The target was a DUF6978 family protein from Bacteroidaceae.

Target sequence: MKEDVILTQEEADRLIAVPKSVTNNKERISVFELDLSKSSDFRLALCSSDSIDRATEFLLRIRVSEKMRTKISLHTQERKFQYCLFRVDFNGGGHTNPDFVNEYVPSKLKPFAGKILGGNHVHYHVQDYPSAAWAIPVDEDAFPVKKFDFNEYHSELKDIVSAVSDFIHLETKIIITGNLIYDGMD

Starting minibinder sequence: MKTKHEMAYEAEKATHHYRKGLKFGSKEQIEEILKFLKENKDDDDYSEHYEAFIKAYEEHKKK

The two are predicted to dock like this:
């Protein structure tokens, strides 16, 4: 079987940089309300904000679980193809990076080859690896938010979502509303 | 013996082929991929690989 390149590094980097808007019924919206009382797993359809680009689509998935585990990931959204371009994980399980370092691995990731990352971390696309295979701890200046804990829940989630929005060039303002059950009194 | 990363990459290549309407590997390779994905479907690193593969594979079988 010949090796196929699923997503080149150049194309992945280009897709991250595309200005993006949340869509509702194929229309770009300027504000999206992320109501935590309604769901713990949000799937936001995105498209290019460029008015002449009618084909470039994405999925932004925001998951906030019971123990304040938060995963936010951006995927390509071509027909039946969803490939993870970027993910941030807070309070989740561990992650093991690949041992093998190919020519596309950025220098900042190389020290983490083969490492088990037990803390908060960010995943990047690296060509010729499975999606989300490579991660780096948030402590390595990889992400502006370093921790997420229950005592400052709303402001920290807002900061995480804002940081992701900046990184992926999301133009839609995401407003966080509502309370999770576990945000209750005591 | 293949690592979890190598198996995940094989799964993504298979998914990519199915989305193009192409076959992928032998029956034995697909069974190995499926076993890996099912064993790891609740793992944060591989659950999305499982979801993508199953969707593409089931649609491929309809042909």
């Amino acid at each position: 079987m010949k090796e196929d390149v699923i997503l080149t590094q150049e194309e992945a980097d280009r897709l991250i940089a595309v200005p993006k808007s949340v869509t509702n019924n194929k229309e770009r919206i300027s504000v999206f309300e992320l109501d935590l009382s309604k769901s713990s797993d949000f799937r936001l359809a995105l498209c290019s904000s460029d008015s002449i680009d009618r084909a470039t689509e994405f999925l932004l998935r925001i998951r906030v679980s019971e123990k304040m585990r938060t995963k936010i990931s951006l995927h390509t959204q071509e027909r039946k193809f969803q490939y993870c371009l970027f993910r941030v994980d807070f309070n989740g399980g561990g992650h093991t990076n690949p041992d093998f370092v190919n020519e596309y691995v950025p220098s900042k990731l190389k020290p983490f080859a083969g490492k088990i990352l037990g803390g908060n971390h960010v995943h990047y696309h690296v060509q010729d690896y499975p999606s989300a295979a490579w991660a780096i701890p948030v402590d390595e200046d990889a992400f502006p938010v370093k921790k997420f804990d229950f005592n400052e829940y709303h402001s920290e989630l807002k900061d995480i979502v804002s940081a992701v929005s900046d990184f992926i060039h999301l133009e839609t303002k995401i407003i966080i509303t509502g309370n999770l059950i576990y945000d209750g009194m005591d | 013996m293949k690592t979890k990363h190598e198996m995940a990459y094989e799964a993504e290549k298979a998914t990519h082929h199915y989305r193009k309407g192409l076959k992928f590997g032998s029956k034995e390779q697909i069974e190995e991929i499926l076993k890996f994905l099912k064993e790891n479907k609740d793992d944060d690193d591989y659950s999305e690989h499982y979801e993508a593969f199953i969707k593409a594979y089931e649609e491929h079988k309809k042909k």

All structures and binding outcomes here were computed rather than measured.

The first mutant's substitutions, histidine 5 to phenylalanine, lysine 13 to valine and glutamate 48 to valine, reduced predicted affinity. The binder's His5 had hydrogen-bonded to the target's Thr96 backbone, while Lys13 had formed a salt bridge with target Glu3, and Glu48 with target Arg61 and Arg63. Hydrophobic replacements could make none of these bonds, and no reliable binding arrangement emerged.

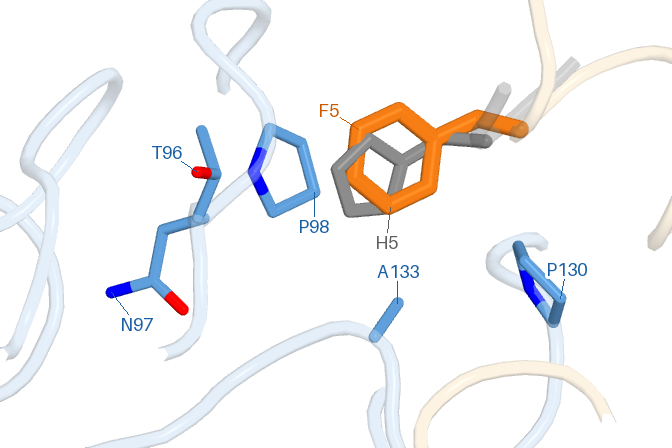
Histidine 5 to phenylalanine near target Thr96, Pro98 and Pro130, with the old side chain gray, the new one orange and target residues blue. Throughout, dashed lines are the polar contacts of just the one model drawn; the discussion ignores those that don't recur across predictions.

For tyrosine 9 to tryptophan, glutamate 48 to tyrosine and glutamate 59 to aspartate, the prediction was a probable loss in affinity. On the binder's first helix, Trp9 still lay against target Ile6, Asp128, Tyr129 and Pro130 but lost the hydrogen bond to Asp128. On the third helix, Tyr48 gave up salt bridges for glancing contacts, a plausible cost, and Asp59 only brushed target Lys80.

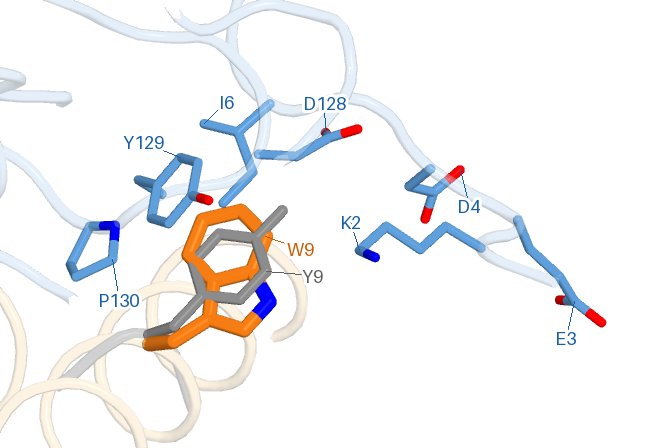
Tyrosine 9 to tryptophan beside target Ile6, Asp128, Tyr129 and Pro130.

With tyrosine 9 to phenylalanine and glutamate 59 to methionine, the binder was predicted to bind about as before. Phe9 kept its ring against target Asp128, Tyr129 and Pro130, suggesting that the hydroxyl was dispensable. Neither residue at binder position 59 made lasting contact. The starting sequence remained the working design.

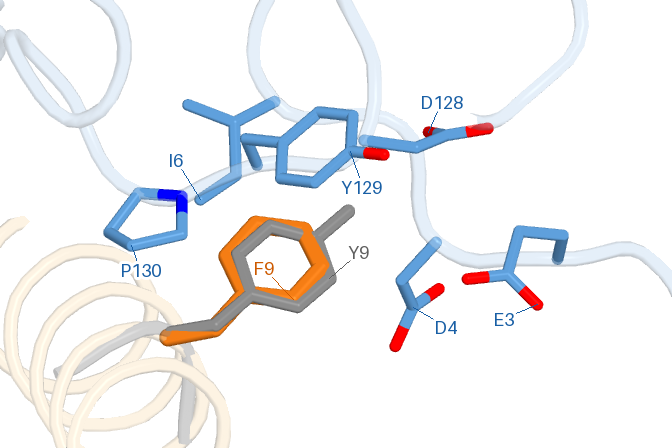
Tyrosine 9 to phenylalanine beside target Asp128, Tyr129 and Pro130.

The takeaway for aspartate 45 to asparagine with histidine 49 to tryptophan was that predicted binding deteriorated. Asn45, in a binder loop, still hydrogen-bonded to target His95 but no longer packed against it. Trp49 rested on target Pro130 and Ser131, which histidine had only grazed, yet this brought no net benefit.

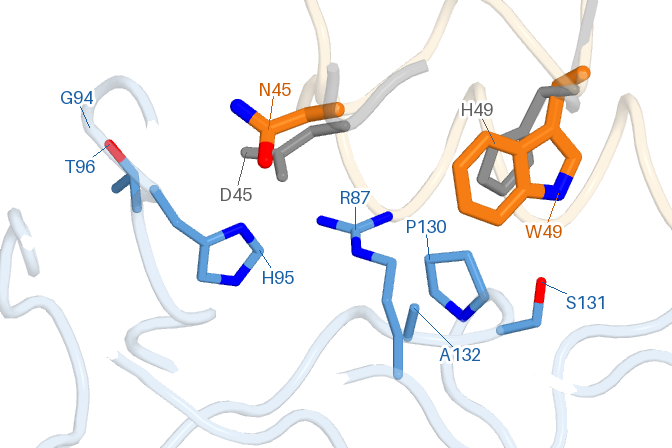
Aspartate 45 to asparagine and histidine 49 to tryptophan near target His95, Pro130 and Ser131.

The lysine 13 to leucine and glutamate 59 to glutamine substitutions sharply reduced predicted affinity. Leucine could not pair with target Glu3, and binder Glu59 had had no stable partner to lose. The mutant could not be placed confidently, leaving the size of the drop unexplained.

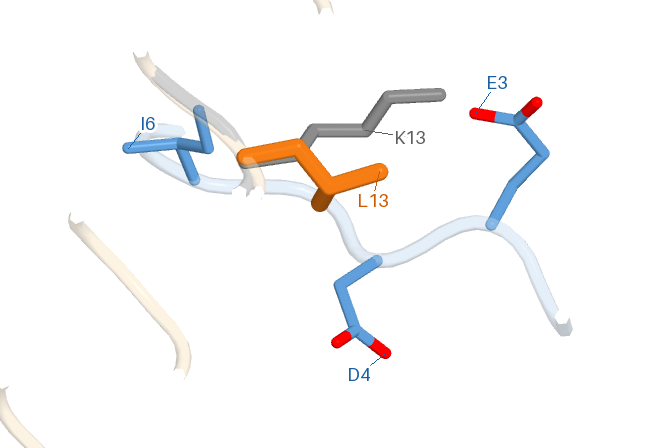
Lysine 13 to leucine, laid onto the earlier design's pose, near target Glu3, Asp4 and Ile6.

Histidine 5 to serine, glutamate 48 to valine and histidine 49 to threonine read as a probable loss in affinity. Ser5 scarcely reached target Pro130 and Ala133, Val48 traded arginine salt bridges for packing on target His75, and Thr49 made no lasting contact. The binder shifted, its Asp44 pairing with target Arg63 while its Asp45 stopped packing against target His95.

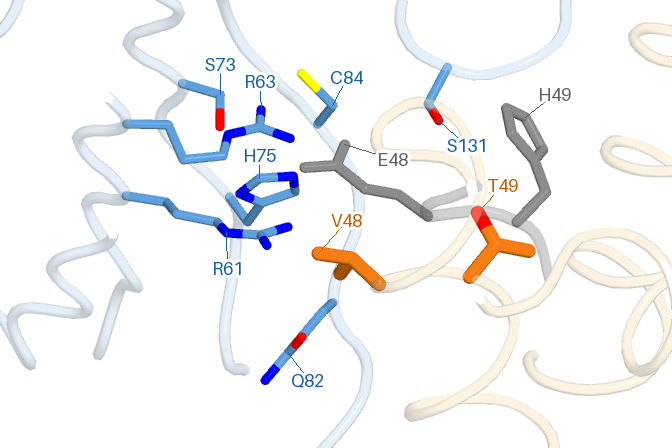
Glutamate 48 to valine and histidine 49 to threonine near target Arg61, Arg63, His75 and Ser131.

Carrying glutamate 48 to glutamine and glutamate 59 to tyrosine, the binder was predicted to bind far less readily. Glutamine kept glutamate's shape but lacked the charge that had paired with target Arg61 and Arg63. With no trustworthy complex, that change could not be separated from the effect of the new tyrosine.

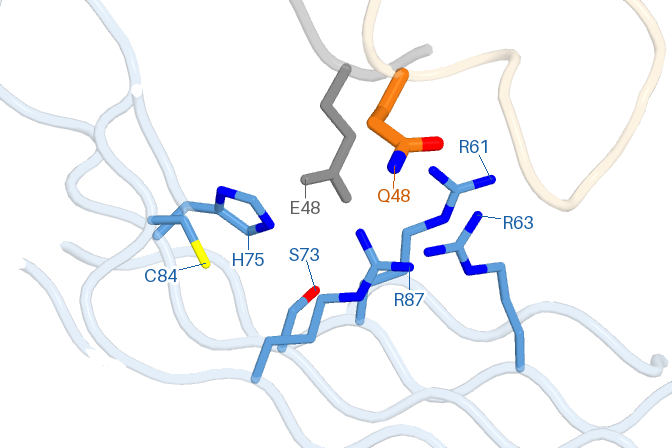
Glutamate 48 to glutamine near target Arg61, Arg63, Ser73 and His75.

For tyrosine 9 to valine, glutamate 12 to valine and glutamate 48 to aspartate, predicted binding deteriorated greatly, and no dependable placement was found. The valines removed binder Tyr9's ring and Glu12's hydrogen bonds to target Ser131, and their branched side chains suit helices poorly. Asp48 kept the charge but had less reach.

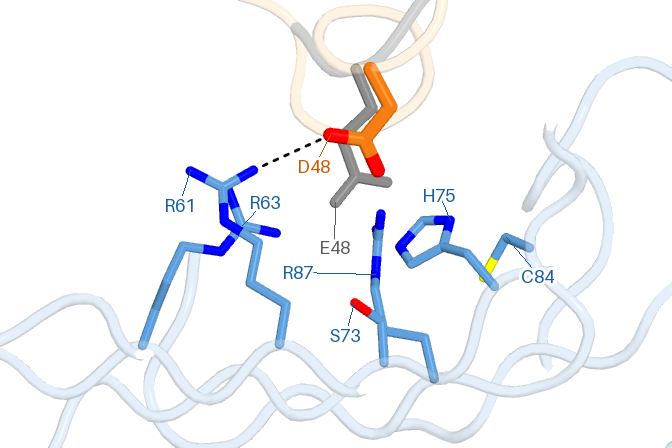
Glutamate 48 to aspartate near target Arg61, Arg63 and Arg87.

The glutamate 12 to tyrosine, arginine 19 to glutamate and glutamate 48 to leucine substitutions greatly reduced predicted affinity. Binder Glu12 had fitted against target Tyr83, Pro130 and Ser131, where a ring may have been too bulky. Arg19's packing on target Lys80 and Glu48's salt bridges were also at stake, but the complex was too uncertain to apportion blame.

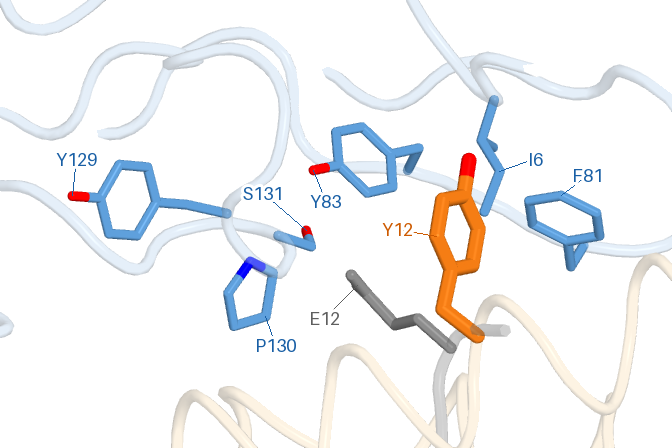
Glutamate 12 to tyrosine near target Tyr83, Pro130 and Ser131.

Histidine 17 to phenylalanine, glutamate 48 to leucine and glutamate 51 to isoleucine probably meant a large loss in affinity, according to the prediction. Binder His17 had made no stable contact, but Glu48 and Glu51 had both paired with target Arg61. No convincing complex formed, perhaps because hydrophobic side chains left that arginine without a polar partner.

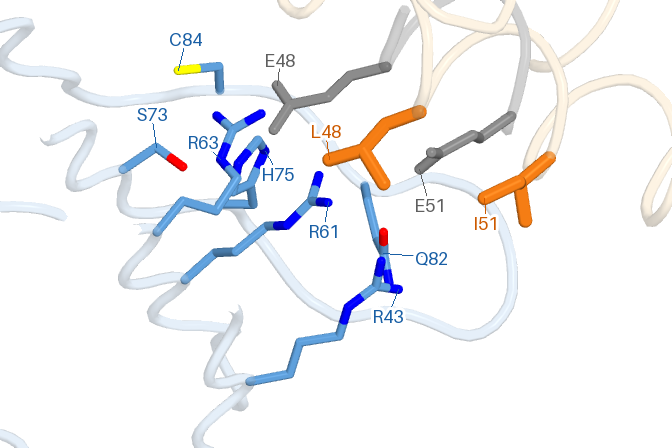
Glutamate 48 to leucine and glutamate 51 to isoleucine near target Arg61 and Arg63.

With glutamate 12 to glutamine and serine 47 to tyrosine, the binder was predicted to bind more readily. Gln12 kept the hydrogen bond to the target's Ser131 backbone and added packing on target Ile6. Tyr47 reached target Lys71, which serine had not; an aromatic ring can rest along lysine's hydrocarbon stem. Binder His16 gained a hydrogen bond to target Tyr83 and binder Lys20 paired with target Asp4, although Glu48 lost target Arg63. Both mutations entered the working design.

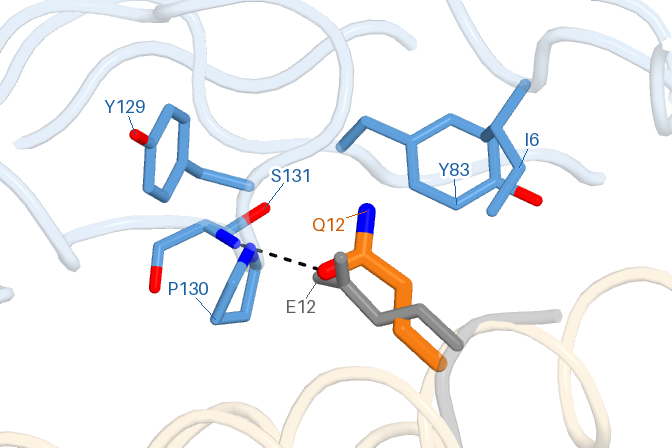
Glutamate 12 to glutamine near target Ile6, Tyr83, Pro130 and Ser131.

The takeaway for histidine 5 to threonine with histidine 49 to aspartate was much poorer predicted binding, with no credible docking. Binder His5 had packed against target Asn97, Pro98 and Ala133, and His49 had by then settled on target Pro130 and hydrogen-bonded to the Ser131 backbone. The shorter replacements probably could not fill in for those rings.

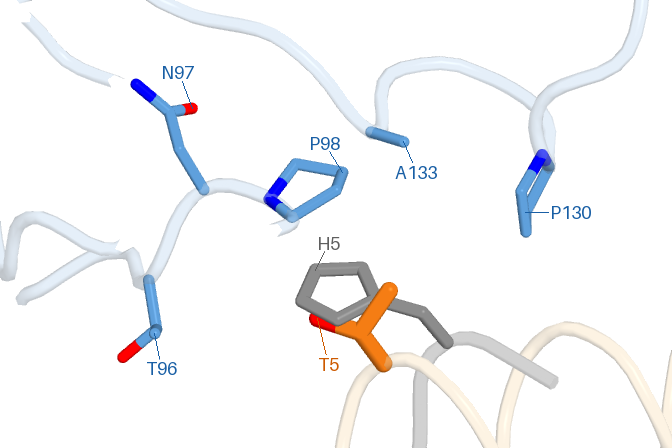
Histidine 5 to threonine near target Thr96, Asn97, Pro98 and Ala133.

The lysine 13 to methionine, lysine 55 to glutamate and lysine 63 to arginine substitutions enhanced predicted affinity. Met13 exchanged the salt bridge with target Glu3 for packing against target Asp4 and Ile6. Its flexible, unbranched chain may have mattered, since the valine and leucine mutants had fared poorly. Binder Glu55 and Arg63 made no lasting contact, and a possible repulsion between binder Lys63 and target Lys80 disappeared, as did binder Lys20's salt bridge. All three mutations joined the working design.

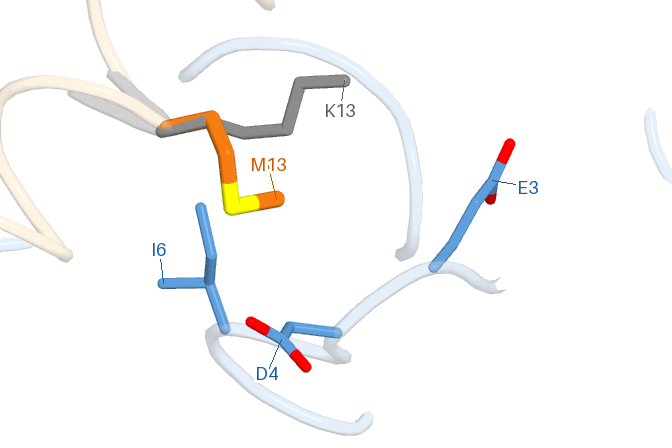
Lysine 13 to methionine near target Glu3, Asp4 and Ile6.

Histidine 17 to tyrosine, aspartate 45 to tyrosine and histidine 49 to asparagine read as a probable steep loss in affinity. Tyr45 spread over target His95, Ala132 and Ala133 and bonded to the Ser131 backbone, but Tyr17 and Asn49 held no contacts. The binder moved, possibly to accommodate Tyr45, separating its His5 from target Thr96 and its Tyr9 from target Asp128.

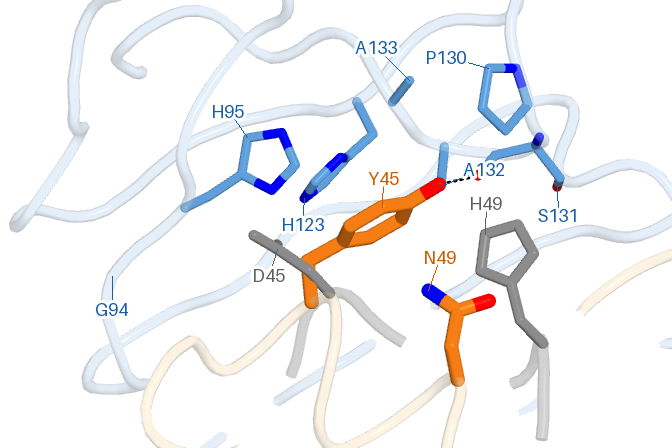
Aspartate 45 to tyrosine and histidine 49 to asparagine near target His95, Ser131 and Ala133.

Given histidine 5 to phenylalanine, glutamine 12 to glutamate and methionine 13 to lysine, the binder was predicted to bind much less readily. Phe5 packed only on target Pro130, without histidine's bond to target Thr96. Glu12 still bonded to target Ser131 but left target Ile6, and Lys13 merely skimmed target Asp4 and Ile6. Thinner packing around Ile6 may have contributed.

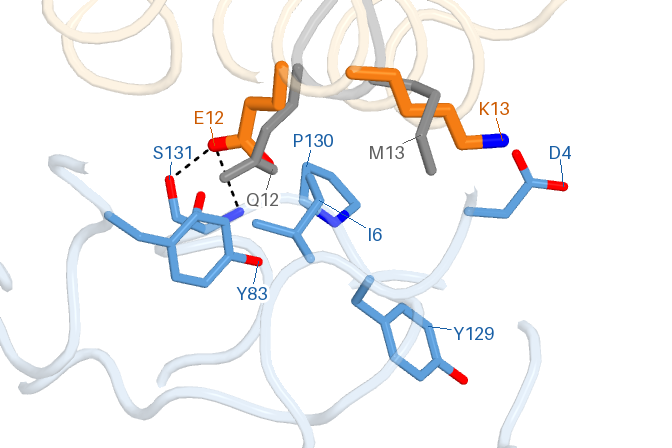
Glutamine 12 to glutamate and methionine 13 to lysine near target Asp4, Ile6 and Ser131.

For aspartate 45 to asparagine with glutamate 48 to aspartate, predicted binding deteriorated badly. Asn45 left target His95 for target Arg87. In the working design, Glu48 had come to hydrogen-bond with target Ser73 and His75 and pair with Arg87. Asp48 made none of these bonds, apparently being too short.

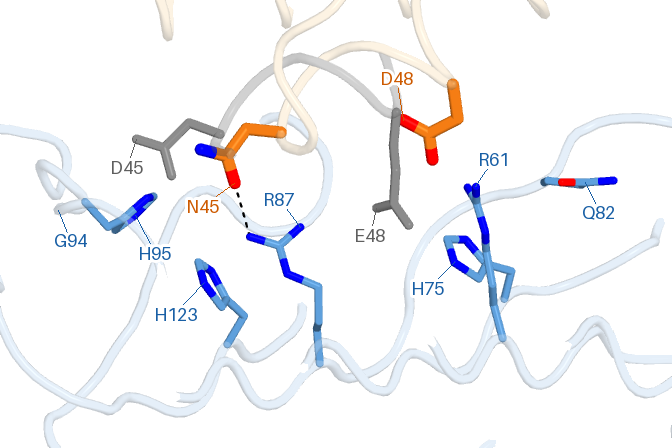
Aspartate 45 to asparagine and glutamate 48 to aspartate near target His75, Arg87 and His95.

The histidine 5 to threonine, aspartate 45 to serine and glutamate 48 to valine substitutions strongly reduced predicted affinity, and the binder's position became uncertain. Each shortened a side chain that had hydrogen-bonded to the target, at Thr96, His95 and Ser73 respectively, so several anchors were probably lost together.

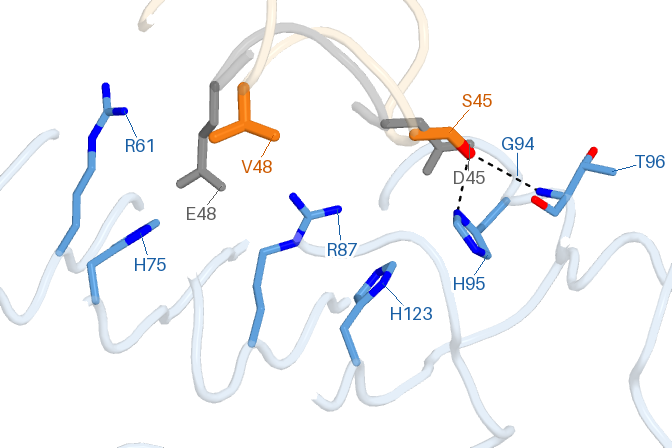
Aspartate 45 to serine and glutamate 48 to valine near target His75, Arg87 and His95.

For lysine 23 to proline, lysine 38 to glutamate and glutamate 48 to glutamine, the prediction was a probable gain in affinity. Pro23, in a loop, and Glu38, on the second helix, lay off the interface. Gln48 hydrogen-bonded to target Ser73 and Arg87 and packed against His75. Binder Thr15 gained packing on target Phe81, and binder Glu59 paired with target Lys80. Glutamine 48 had earlier featured in a much poorer mutant, so its value probably depended on context. All three mutations were kept.

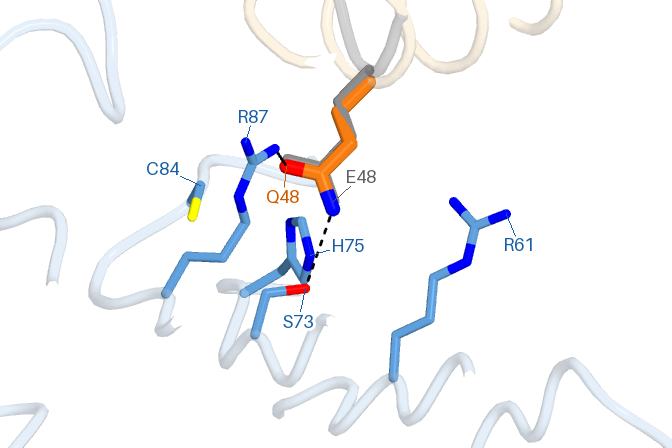
Glutamate 48 to glutamine near target Ser73, His75 and Arg87.

That mutant was the best overall, with a confidently modelled interface and far better predicted binding than the starting design.

Final sequence: MKTKHEMAYEAQMATHHYRKGLPFGSKEQIEEILKFLEENKDDDDYYQHYEAFIEAYEEHKKR

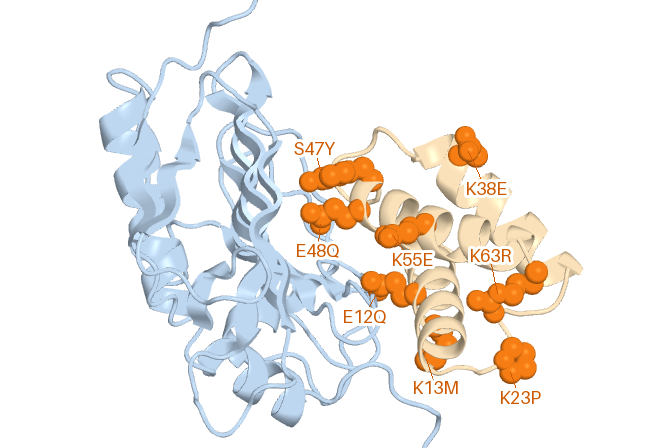
The final complex, with the target pale blue, the binder pale orange and side chains that differ from the start as orange spheres.

On the binder's first helix, the predictions favored histidine at 5 against target Pro98 and Pro130, tyrosine or phenylalanine at 9 against Tyr129 and Pro130, glutamine at 12 bonding to Ser131, and methionine at 13 against Asp4 and Ile6. In the loop and third helix, they favored Asp44 and Tyr47 at target Lys71, Asp45 at His95, His49 at the Ser131 backbone and Glu51 at Arg61. Binder position 48 suited a long polar side chain, glutamine or glutamate, reaching target Ser73, His75 and Arg87.

Mutations always came in groups, so these preferences were inferences. The predictions argued against replacing binder His5, Asp45 or His49, putting valine or leucine at 13, and making position 48 shorter, hydrophobic or aromatic.